# Mutating an antibody Fv against a bacterial DUF6794 domain-containing protein

Target sequence: MGTDKPQNIEEAVSIVIDAMLSDQKEHLRQIREEDLINEHFGFSLWVRNLLGHWVPPTPEGEGYNPAHPDDISGEITEMIWRRLQNED

Starting Fv: VH: EVQLVQSGAEVKKPGDSLKISCKGSGYDFTESLIGWVRQKPGKGLEWMGIIIPFDSDTRYSPSSLGQVSISVDKSISTAYLQWSSLKASDTAMYYCARGNFGQPTSPEEKYRIYWGQGTLVTVSS VL: QSVLTQPPSVSAAPGQKVTISCSGSNSNIGVAYVSWYQQLPETAPKLLIYENNKRLSGIPDRFSGSKSGTSATLGITGLQTGDEADYYCGTLDKKTRFSVFGTGTKVTVL

Folding the sequences together gives this model.
């Protein structure tokens, strides 16, 4: 019985957060928002590999999926970063 | 200690095929990326592409896309750069480079690159 | 195609200062960290500066980096003959999702 693939980006974010170690969370928390792009070959790459190059399902009415795994992993990184800023 | 050892110098003719190698040791080959950098005679450094050995995710610079092939053999911790048909303009020094990814313990280590000694490829016209 | 433009060469007498510019765009220097590399003759490059202005351990403080807008600068004070090398800036390019080097600058000590 395998784990279902995430159906949307919020589920993907939850999977990544559950897999993060406390040191990874602390590292990411200390990065400024404008510097997150510099994680392209760092944390964001780790996210992409963890999720197996996951992208959201092809949008209805599209003949192809316009999403790129690099862009999605970057978005996930920003979303996680934002959640970590809100933790006390 | 981290080491990257490249295959020896090559003298080739236009139209020849070639595969050069970069063997890594002293680290977990799957926890890093390997890149190839070209330096033509008297010219600057140019990234050609990278590969992540863990899943063979390969990215090419726009100028290298369709011109070379980058691959790995994880069982022997070796990355390759390969041409099907060399041109005289491929004459250059080729470096492999290892960068960290994932969870570096410090910002300095995140940006540290370990370089191979270089492979000189000469394609005489 | 993204290009980071550097002057082809700069020169100065021992003890003087040189600066090396690196001009990019909003898709690279404008948004991403800049690194600086030194390449001595017939050797692989080595990292000098990371995260725009931080020196790698062991690099003398006469090497400095800065970034403003879409441009970056490497400064070398107290110039020594051992500083004769080629110097490169480097950064991520957001559009290509790939790293790019500058065109390179030869430093000559007169």
């Amino acid at each position: 019985m395998g784990t279902d693939k995430p159906q949307n980006i919020e589920e993907a974010v939850s999977i990544v957060i559950d897999a993060m170690l406390s040191d990874q969370k602390e590292h990411l928390r200390q990065i400024r928002e404008e510097d997150l792009i510099n994680e392209h070959f760092g944390f964001s790459l780790w996210v992409r590999n963890l999720l197996g190059h996951w992208v959201p399902p092809t949008p209805e009415g599209e003949g192809y999926n316009p999403a790129h795994p690099d862009d999605i992993s970057g978005e996930i990184t920003e979303m996680i970063w934002r959640r970590l800023q809100n933790e006390d | 200690e981290v080491q990257l050892v490249q295959s020896g110098a090559e003298v080739k003719k236009p139209g020849d095929s070639l595969k050069i190698s970069c063997k890594g040791s002293g680290y977990d080959f799957t926890e890093s990326l390997i890149g190839w950098v070209r330096q033509k005679p008297g010219k600057g450094l140019e990234w050609m592409g990278i590969i992540i050995p863990f899943d063979s995710d390969t990215r090419y610079s726009p100028s290298s896309l369709g011109q070379v092939s980058i691959s790995v053999d994880k069982s022997i911790s070796t990355a390759y750069l390969q041409w099907s048909s060399l041109k005289a303009s491929d004459t250059a020094m080729y470096y492999c480079a290892r960068g960290n990814f994932g969870q570096p313990t410090s910002p300095e280590e995140k940006y540290r690159i370990y370089w191979g000694q270089g492979t000189l490829v000469t394609v005489s016209s | 195609q993204s290009v980071l433009t550097q002057p082809p060469s700069v020169s100065a007498a021992p003890g003087q200062k040189v600066t090396i510019s690196c001009s990019g765009s909003n898709s690279n220097i404008g948004v991403a960290y800049v690194s600086w590399y030194q390449q001595l003759p017939e050797t692989a490059p080595k990292l000098l500066i990371y995260e725009n202005n931080k020196r790698l351990s062991g690099i003398p403080d006469r090497f400095s980096g800065s970034k403003s807008g879409t441009s970056a600068t490497l400064g070398i004070t107290g110039l020594q003959t051992g500083d004769e090398a080629d110097y490169y800036c480097g950064t991520l390019d957001k559009k290509t999702r790939f790293s790019v080097f500058g065109t390179g600058t030869k430093v000559t000590v007169l």

Residues are numbered sequentially along each chain. Antibody residues carry the prefix HC (heavy chain) or LC (light chain), and all others belong to the target. Every structure and effect on binding described here came from computation, not measurement.

The site was largely helical. Hydrophobic Ile37, Phe41 and Leu45, together with His40, offered packing surfaces, while acidic Asp35, Glu39, Asp70 and Asp71 offered polar partners. Each mutant was built on, and compared with, the best design so far, called the reference. Its mutations were kept only if it became the new reference.

## 1. HC D55T and LC A32G/Y33R

HC Asp55 hydrogen-bonded to His53, LC Ala32 grazed Ile37 and Asn38, and LC Tyr33 packed against and hydrogen-bonded to Asp35 and Asn38. The mutant was predicted to bind much more weakly. It could not be placed reliably, so disruption of the tyrosine's contacts was only one possible cause.

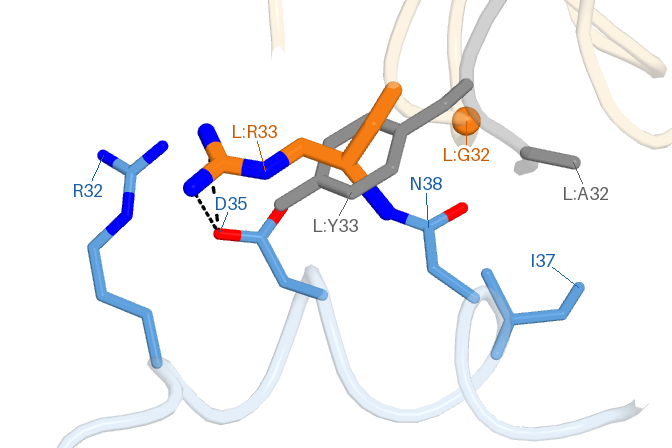
LC Y33R/A32G near Asp35, Ile37 and Asn38, with old side chains gray, new ones orange and target residues blue. The close-ups each come from a single predicted structure, whose polar contacts are dashed; some don't hold up in repeat predictions, and the text doesn't count them.

## 2. HC R59P and LC Y33N/R97H

HC Arg59 formed a salt bridge with Asp70, although close to the like-charged Arg48. LC Arg97 paired with Asp71, and LC Tyr33 with Asp35. These mutations were predicted to weaken binding. No dependable pose emerged, but removing both arginines plausibly left the acidic patch without partners.

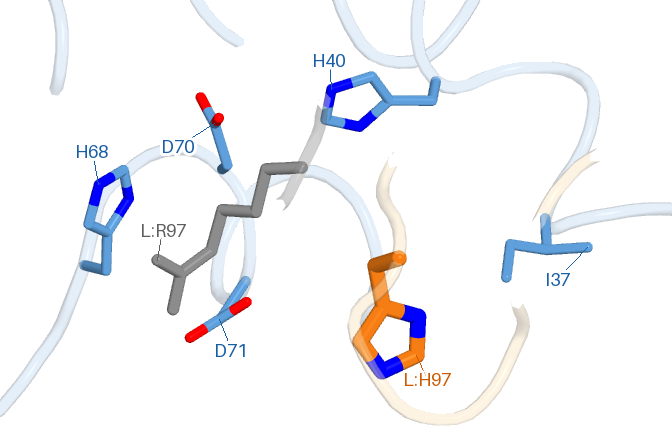
LC R97H, overlaid on the reference pose, near His40, His68, Asp70 and Asp71.

## 3. HC Q103F and LC L92F/K95R

HC Gln103 rested against Gln24 and LC Leu92 against His40, while LC Lys95 had no steady partner. The mutant was predicted to bind more tightly and became the reference.

HC Phe103 now reached His27 and Phe43 as well as Gln24, and LC Phe92 spanned Ile37, His40 and Phe41. LC Arg95 made no lasting contact, and LC Arg97 lost a backbone hydrogen bond to His40. The broad rings probably covered these partly aromatic surfaces better, although no mutation was tested alone.

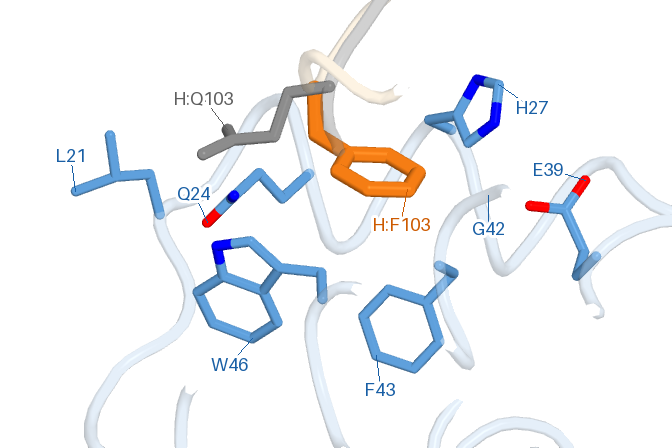
HC Q103F near Gln24, His27, Phe43 and Trp46.

## 4. HC D55P/F101T

In the new reference, HC Asp55 only brushed Asn49 and His53, and HC Phe101 lay against Leu45. The pair was predicted to be beneficial, and this mutant became the reference.

HC Pro55 packed against Asn49, and HC Thr101 still met Leu45. HC Phe54 gained a backbone hydrogen bond to Asn49, and HC Phe103 added Glu39. Proline may have steadied its loop, or the smaller threonine may have allowed a closer approach.

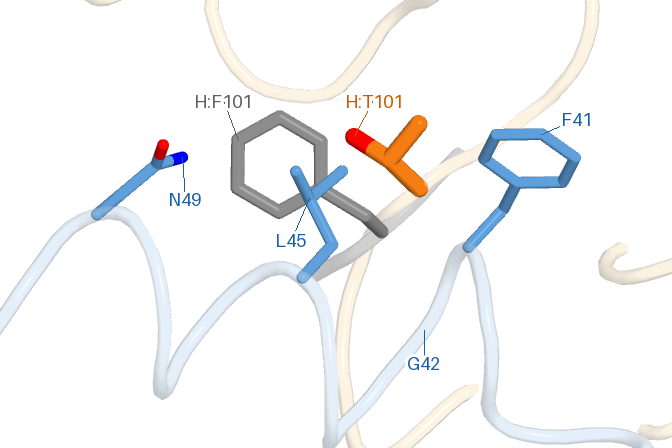
HC F101T near Phe41, Gly42, Leu45 and Asn49.

## 5. HC P104V and LC Y33E/R97K

HC Pro104 covered Asp23, Gln24 and His27, LC Tyr33 bonded to Asp35, and LC Arg97 bridged to Asp71. The combination was predicted to be strongly deleterious. Its placement was uncertain, but glutamate may have repelled Asp35, and lysine lacks arginine's broad hydrogen-bonding group.

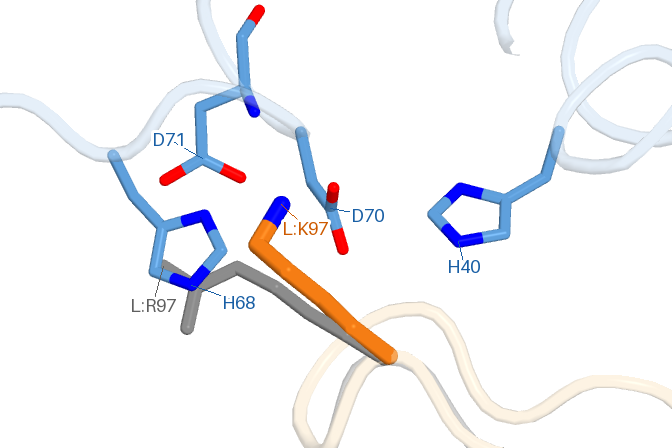
LC R97K, overlaid on the reference pose, near His68, Asp70 and Asp71.

## 6. HC P55S and LC F92V/R97I

HC Pro55 touched Asn49, LC Phe92 covered Ile37, His40 and Phe41, and LC Arg97 met His68, Asp70 and Asp71. Much weaker binding was predicted. The new contacts could not be established, though losing both a ring and a complementary charge was a likely cost.

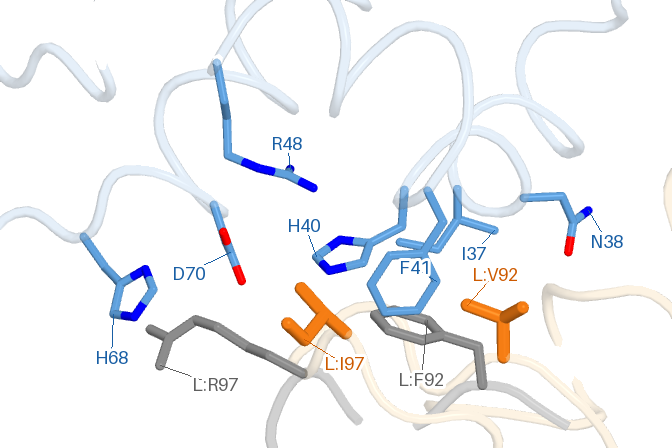
LC F92V/R97I, overlaid on the reference pose, near Ile37, His40, Phe41 and Asp70.

## 7. HC T101N and LC Y33H

HC Thr101 packed against Leu45, and LC Tyr33 against Asp35 and Asn38. The mutations were predicted to weaken binding greatly. LC His33 kept the tyrosine's contacts and added a hydrogen bond to Asn38, but HC Asn101 merely skimmed Leu45, and HC Phe103 and HC Pro104 lost some packing. Polar asparagine may have suited the leucine poorly.

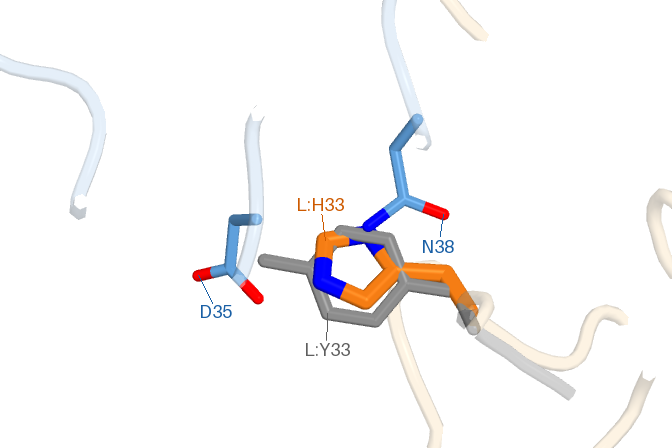
LC Y33H beside Asp35 and Asn38.

## 8. HC D57E/F103I/T105Y

HC Phe103 sat among Gln24, His27, Leu28, Ile31, Glu39 and Phe43. HC Asp57 grazed His53, and HC Thr105 grazed His27. The mutant was predicted to bind much more weakly.

HC Glu57 hydrogen-bonded to His53, but HC Ile103 retained only Gln24, His27 and Phe43, and HC Tyr105 found no steady partner. HC Phe54 lost its hydrogen bond and HC Pro104 much of its packing. These losses apparently outweighed the gain.

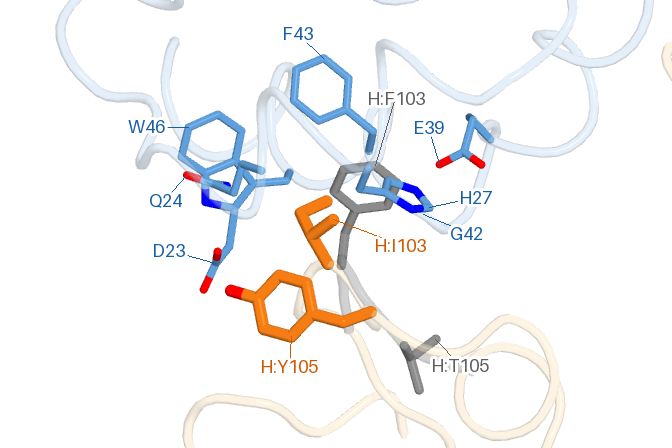
HC F103I/T105Y near Gln24, His27, Glu39 and Phe43.

## 9. LC V31I/F92I

LC Val31 lightly touched Glu34 and Ile37, while LC Phe92 spanned Ile37, His40 and Phe41. The pair was predicted to be highly deleterious. LC Ile31 stayed peripheral, and LC Ile92 reached only Phe41. HC Pro55 gained His53, but HC Phe103 and HC Pro104 lost contacts. A branched side chain probably could not replace the flat ring.

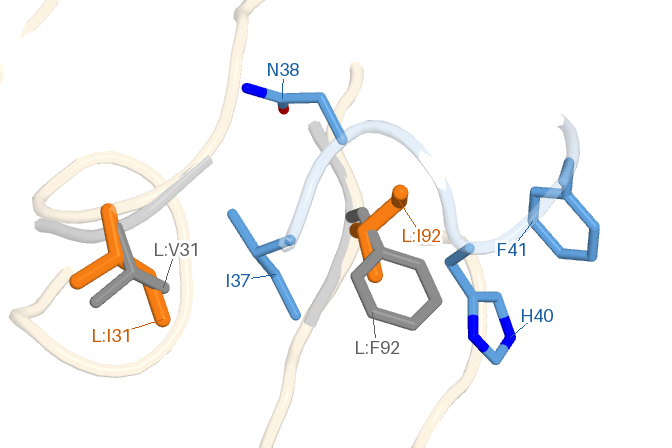
LC V31I/F92I near Ile37, Asn38, His40 and Phe41.

## 10. HC P55L and LC Y33M

HC Pro55 lay against Asn49, and LC Tyr33 hydrogen-bonded to Asp35. Binding was predicted to weaken sharply. Both replacements preserved the packing, but the bond to Asp35 disappeared, as did that between HC Phe54 and Asn49. Packing alone seemed insufficient at these polar residues.

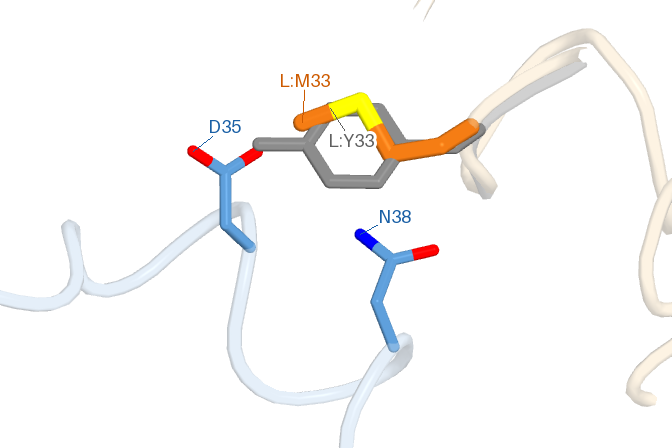
LC Y33M beside Asp35 and Asn38.

## 11. HC T105Q and LC A32Y

HC Thr105 scarcely reached His27, and LC Ala32 just brushed Ile37 and Asn38. The mutant was predicted to bind far more weakly. The larger side chains may have crowded the interface, but no reliable pose was available to show this.

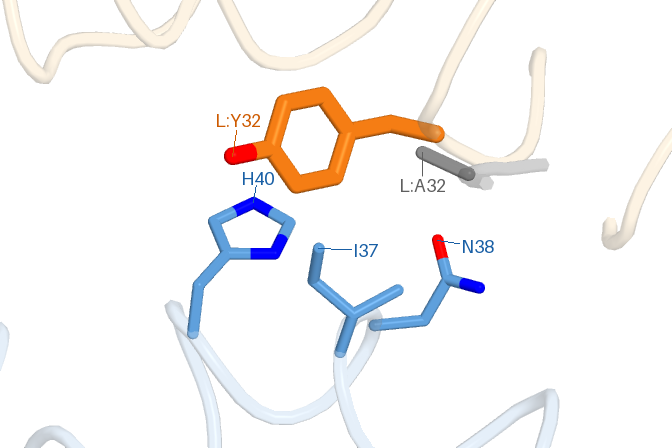
LC A32Y near Ile37, Asn38 and His40.

## 12. LC Y33H/F92T

LC Tyr33 engaged Asp35 and Asn38, and LC Phe92 the neighboring Ile37, His40 and Phe41. Replacing both was predicted to be strongly deleterious. The binding geometry remained unresolved, though threonine was probably too small to cover the phenylalanine's patch.

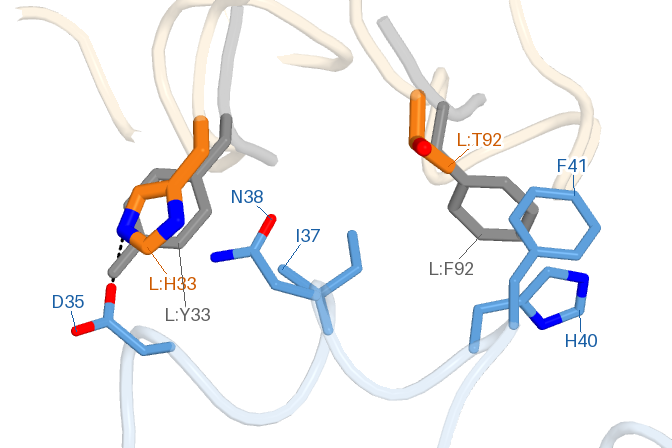
LC Y33H/F92T near Asp35, Asn38, His40 and Phe41.

## 13. HC F54Y and LC V31L

HC Phe54 made a backbone hydrogen bond to Asn49, and LC Val31 skirted Glu34 and Ile37. The mutant was predicted to bind more weakly. HC Tyr54 kept the bond and LC Leu31 remained marginal, so local contacts explained little. The cost may have been indirect, since HC Phe103 lost Glu39 and HC Pro104 lost Asp23 and Gln24.

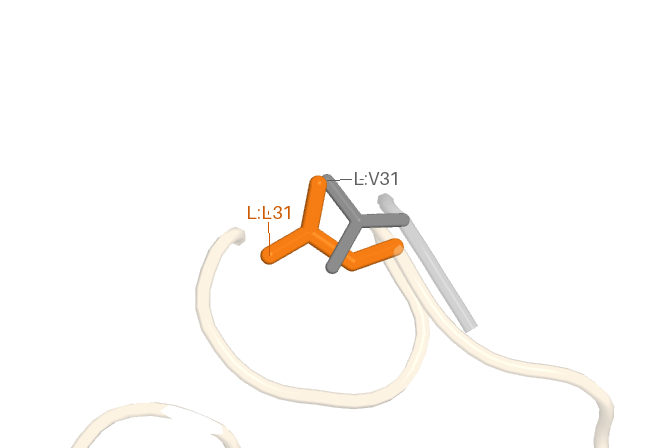
LC V31L, with no target residue near enough to be drawn.

## 14. HC P55D and LC V31T

HC Pro55 packed against Asn49, while LC Val31 lay at the rim by Glu34 and Ile37. The mutations were predicted to weaken binding. LC Thr31 made only glancing contact. The restored HC Asp55 bonded to His53, but HC Phe54 exchanged its hydrogen bond to Asn49 for packing, consistent with proline having positioned that backbone.

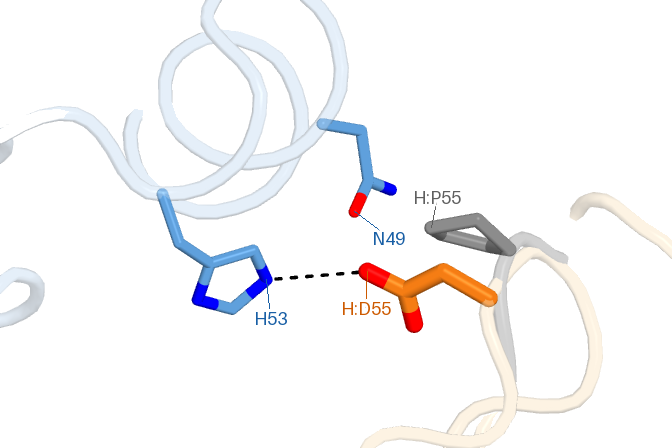
HC P55D near Asn49 and His53.

## 15. HC F54N/P104Y/K110Q

HC Phe54 bonded to Asn49, and HC Pro104 covered Asp23, Gln24 and His27. HC Lys110 formed a salt bridge with Glu39 and a hydrogen bond to the Asn38 backbone. The mutant was predicted to bind much more weakly.

HC Gln110 hydrogen-bonded to His27 and Glu39, but HC Asn54 hardly reached Asn49, HC Tyr104 had no steady contact, and HC Phe103 lost partners. Neutral hydrogen bonds probably could not repay the lost charge and packing.

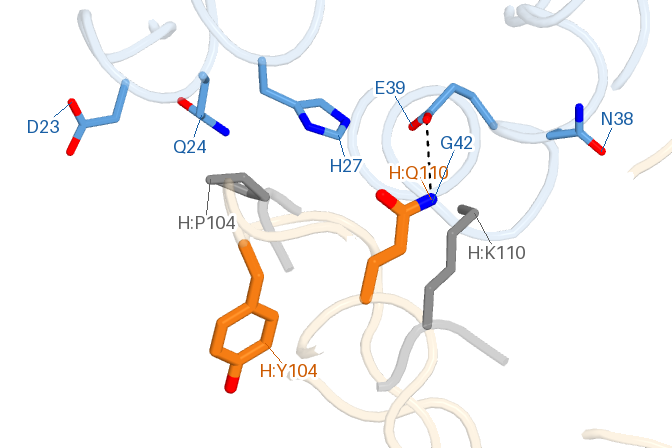
HC P104Y/K110Q near Asp23, Gln24, His27, Asn38 and Glu39.

## 16. HC K110I and LC R97H

HC Lys110 and LC Arg97 formed salt bridges with Glu39 and Asp71, respectively. The pair of mutations was predicted to weaken binding greatly. No trustworthy pose resulted, but isoleucine and a mostly neutral histidine were unlikely to satisfy those carboxylates.

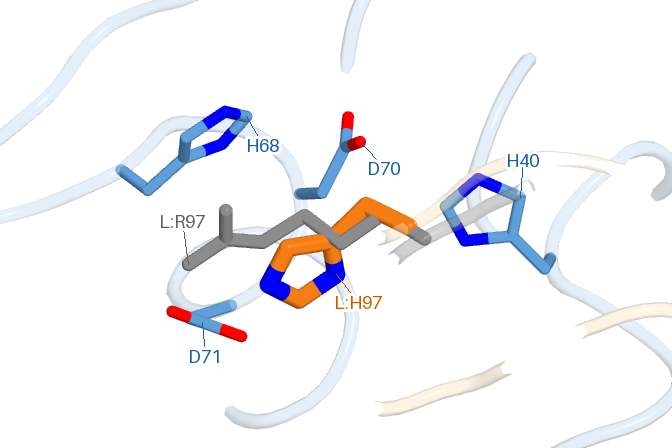
LC R97H near His40, His68, Asp70 and Asp71.

## The final design and the target's preferences

Mutant 4 was the best design, carrying HC D55P/F101T/Q103F and LC L92F/K95R. It was predicted to bind much more tightly than the starting Fv, and its interface was modelled with moderate confidence.

Final Fv: VH: EVQLVQSGAEVKKPGDSLKISCKGSGYDFTESLIGWVRQKPGKGLEWMGIIIPFPSDTRYSPSSLGQVSISVDKSISTAYLQWSSLKASDTAMYYCARGNTGFPTSPEEKYRIYWGQGTLVTVSS VL: QSVLTQPPSVSAAPGQKVTISCSGSNSNIGVAYVSWYQQLPETAPKLLIYENNKRLSGIPDRFSGSKSGTSATLGITGLQTGDEADYYCGTFDKRTRFSVFGTGTKVTVL

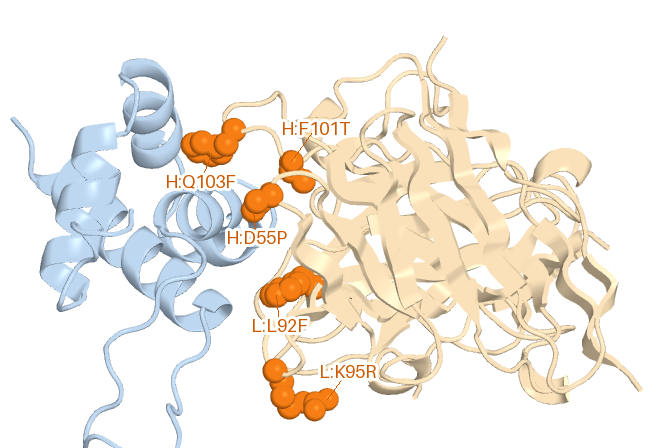
The final complex, with the target pale blue, the antibody pale orange and side chains that differ from the start as orange spheres.

The predictions favored aromatic rings at HC 103, against the surface around His27 and Phe43, and at LC 92, across Ile37, His40 and Phe41. They favored tyrosine at LC 33 for both packing and hydrogen bonding, and positive charges at HC 59, HC 110 and LC 97 opposite Asp70, Glu39 and Asp71. Prolines at HC 55 and HC 104 and a compact threonine at HC 101 completed the preferred set. HC Leu33, HC Ile50 and HC Ile52 supplied hydrophobic cover for Phe41 and Leu45 but were never varied.

Because mutations always came in groups, each single-position preference remained an inference. Taken together, the predictions argued against shrinking the rings at HC 103 and LC 92, replacing LC Tyr33, removing salt bridges, or enlarging the rim residues at LC 31, LC 32 and HC 105.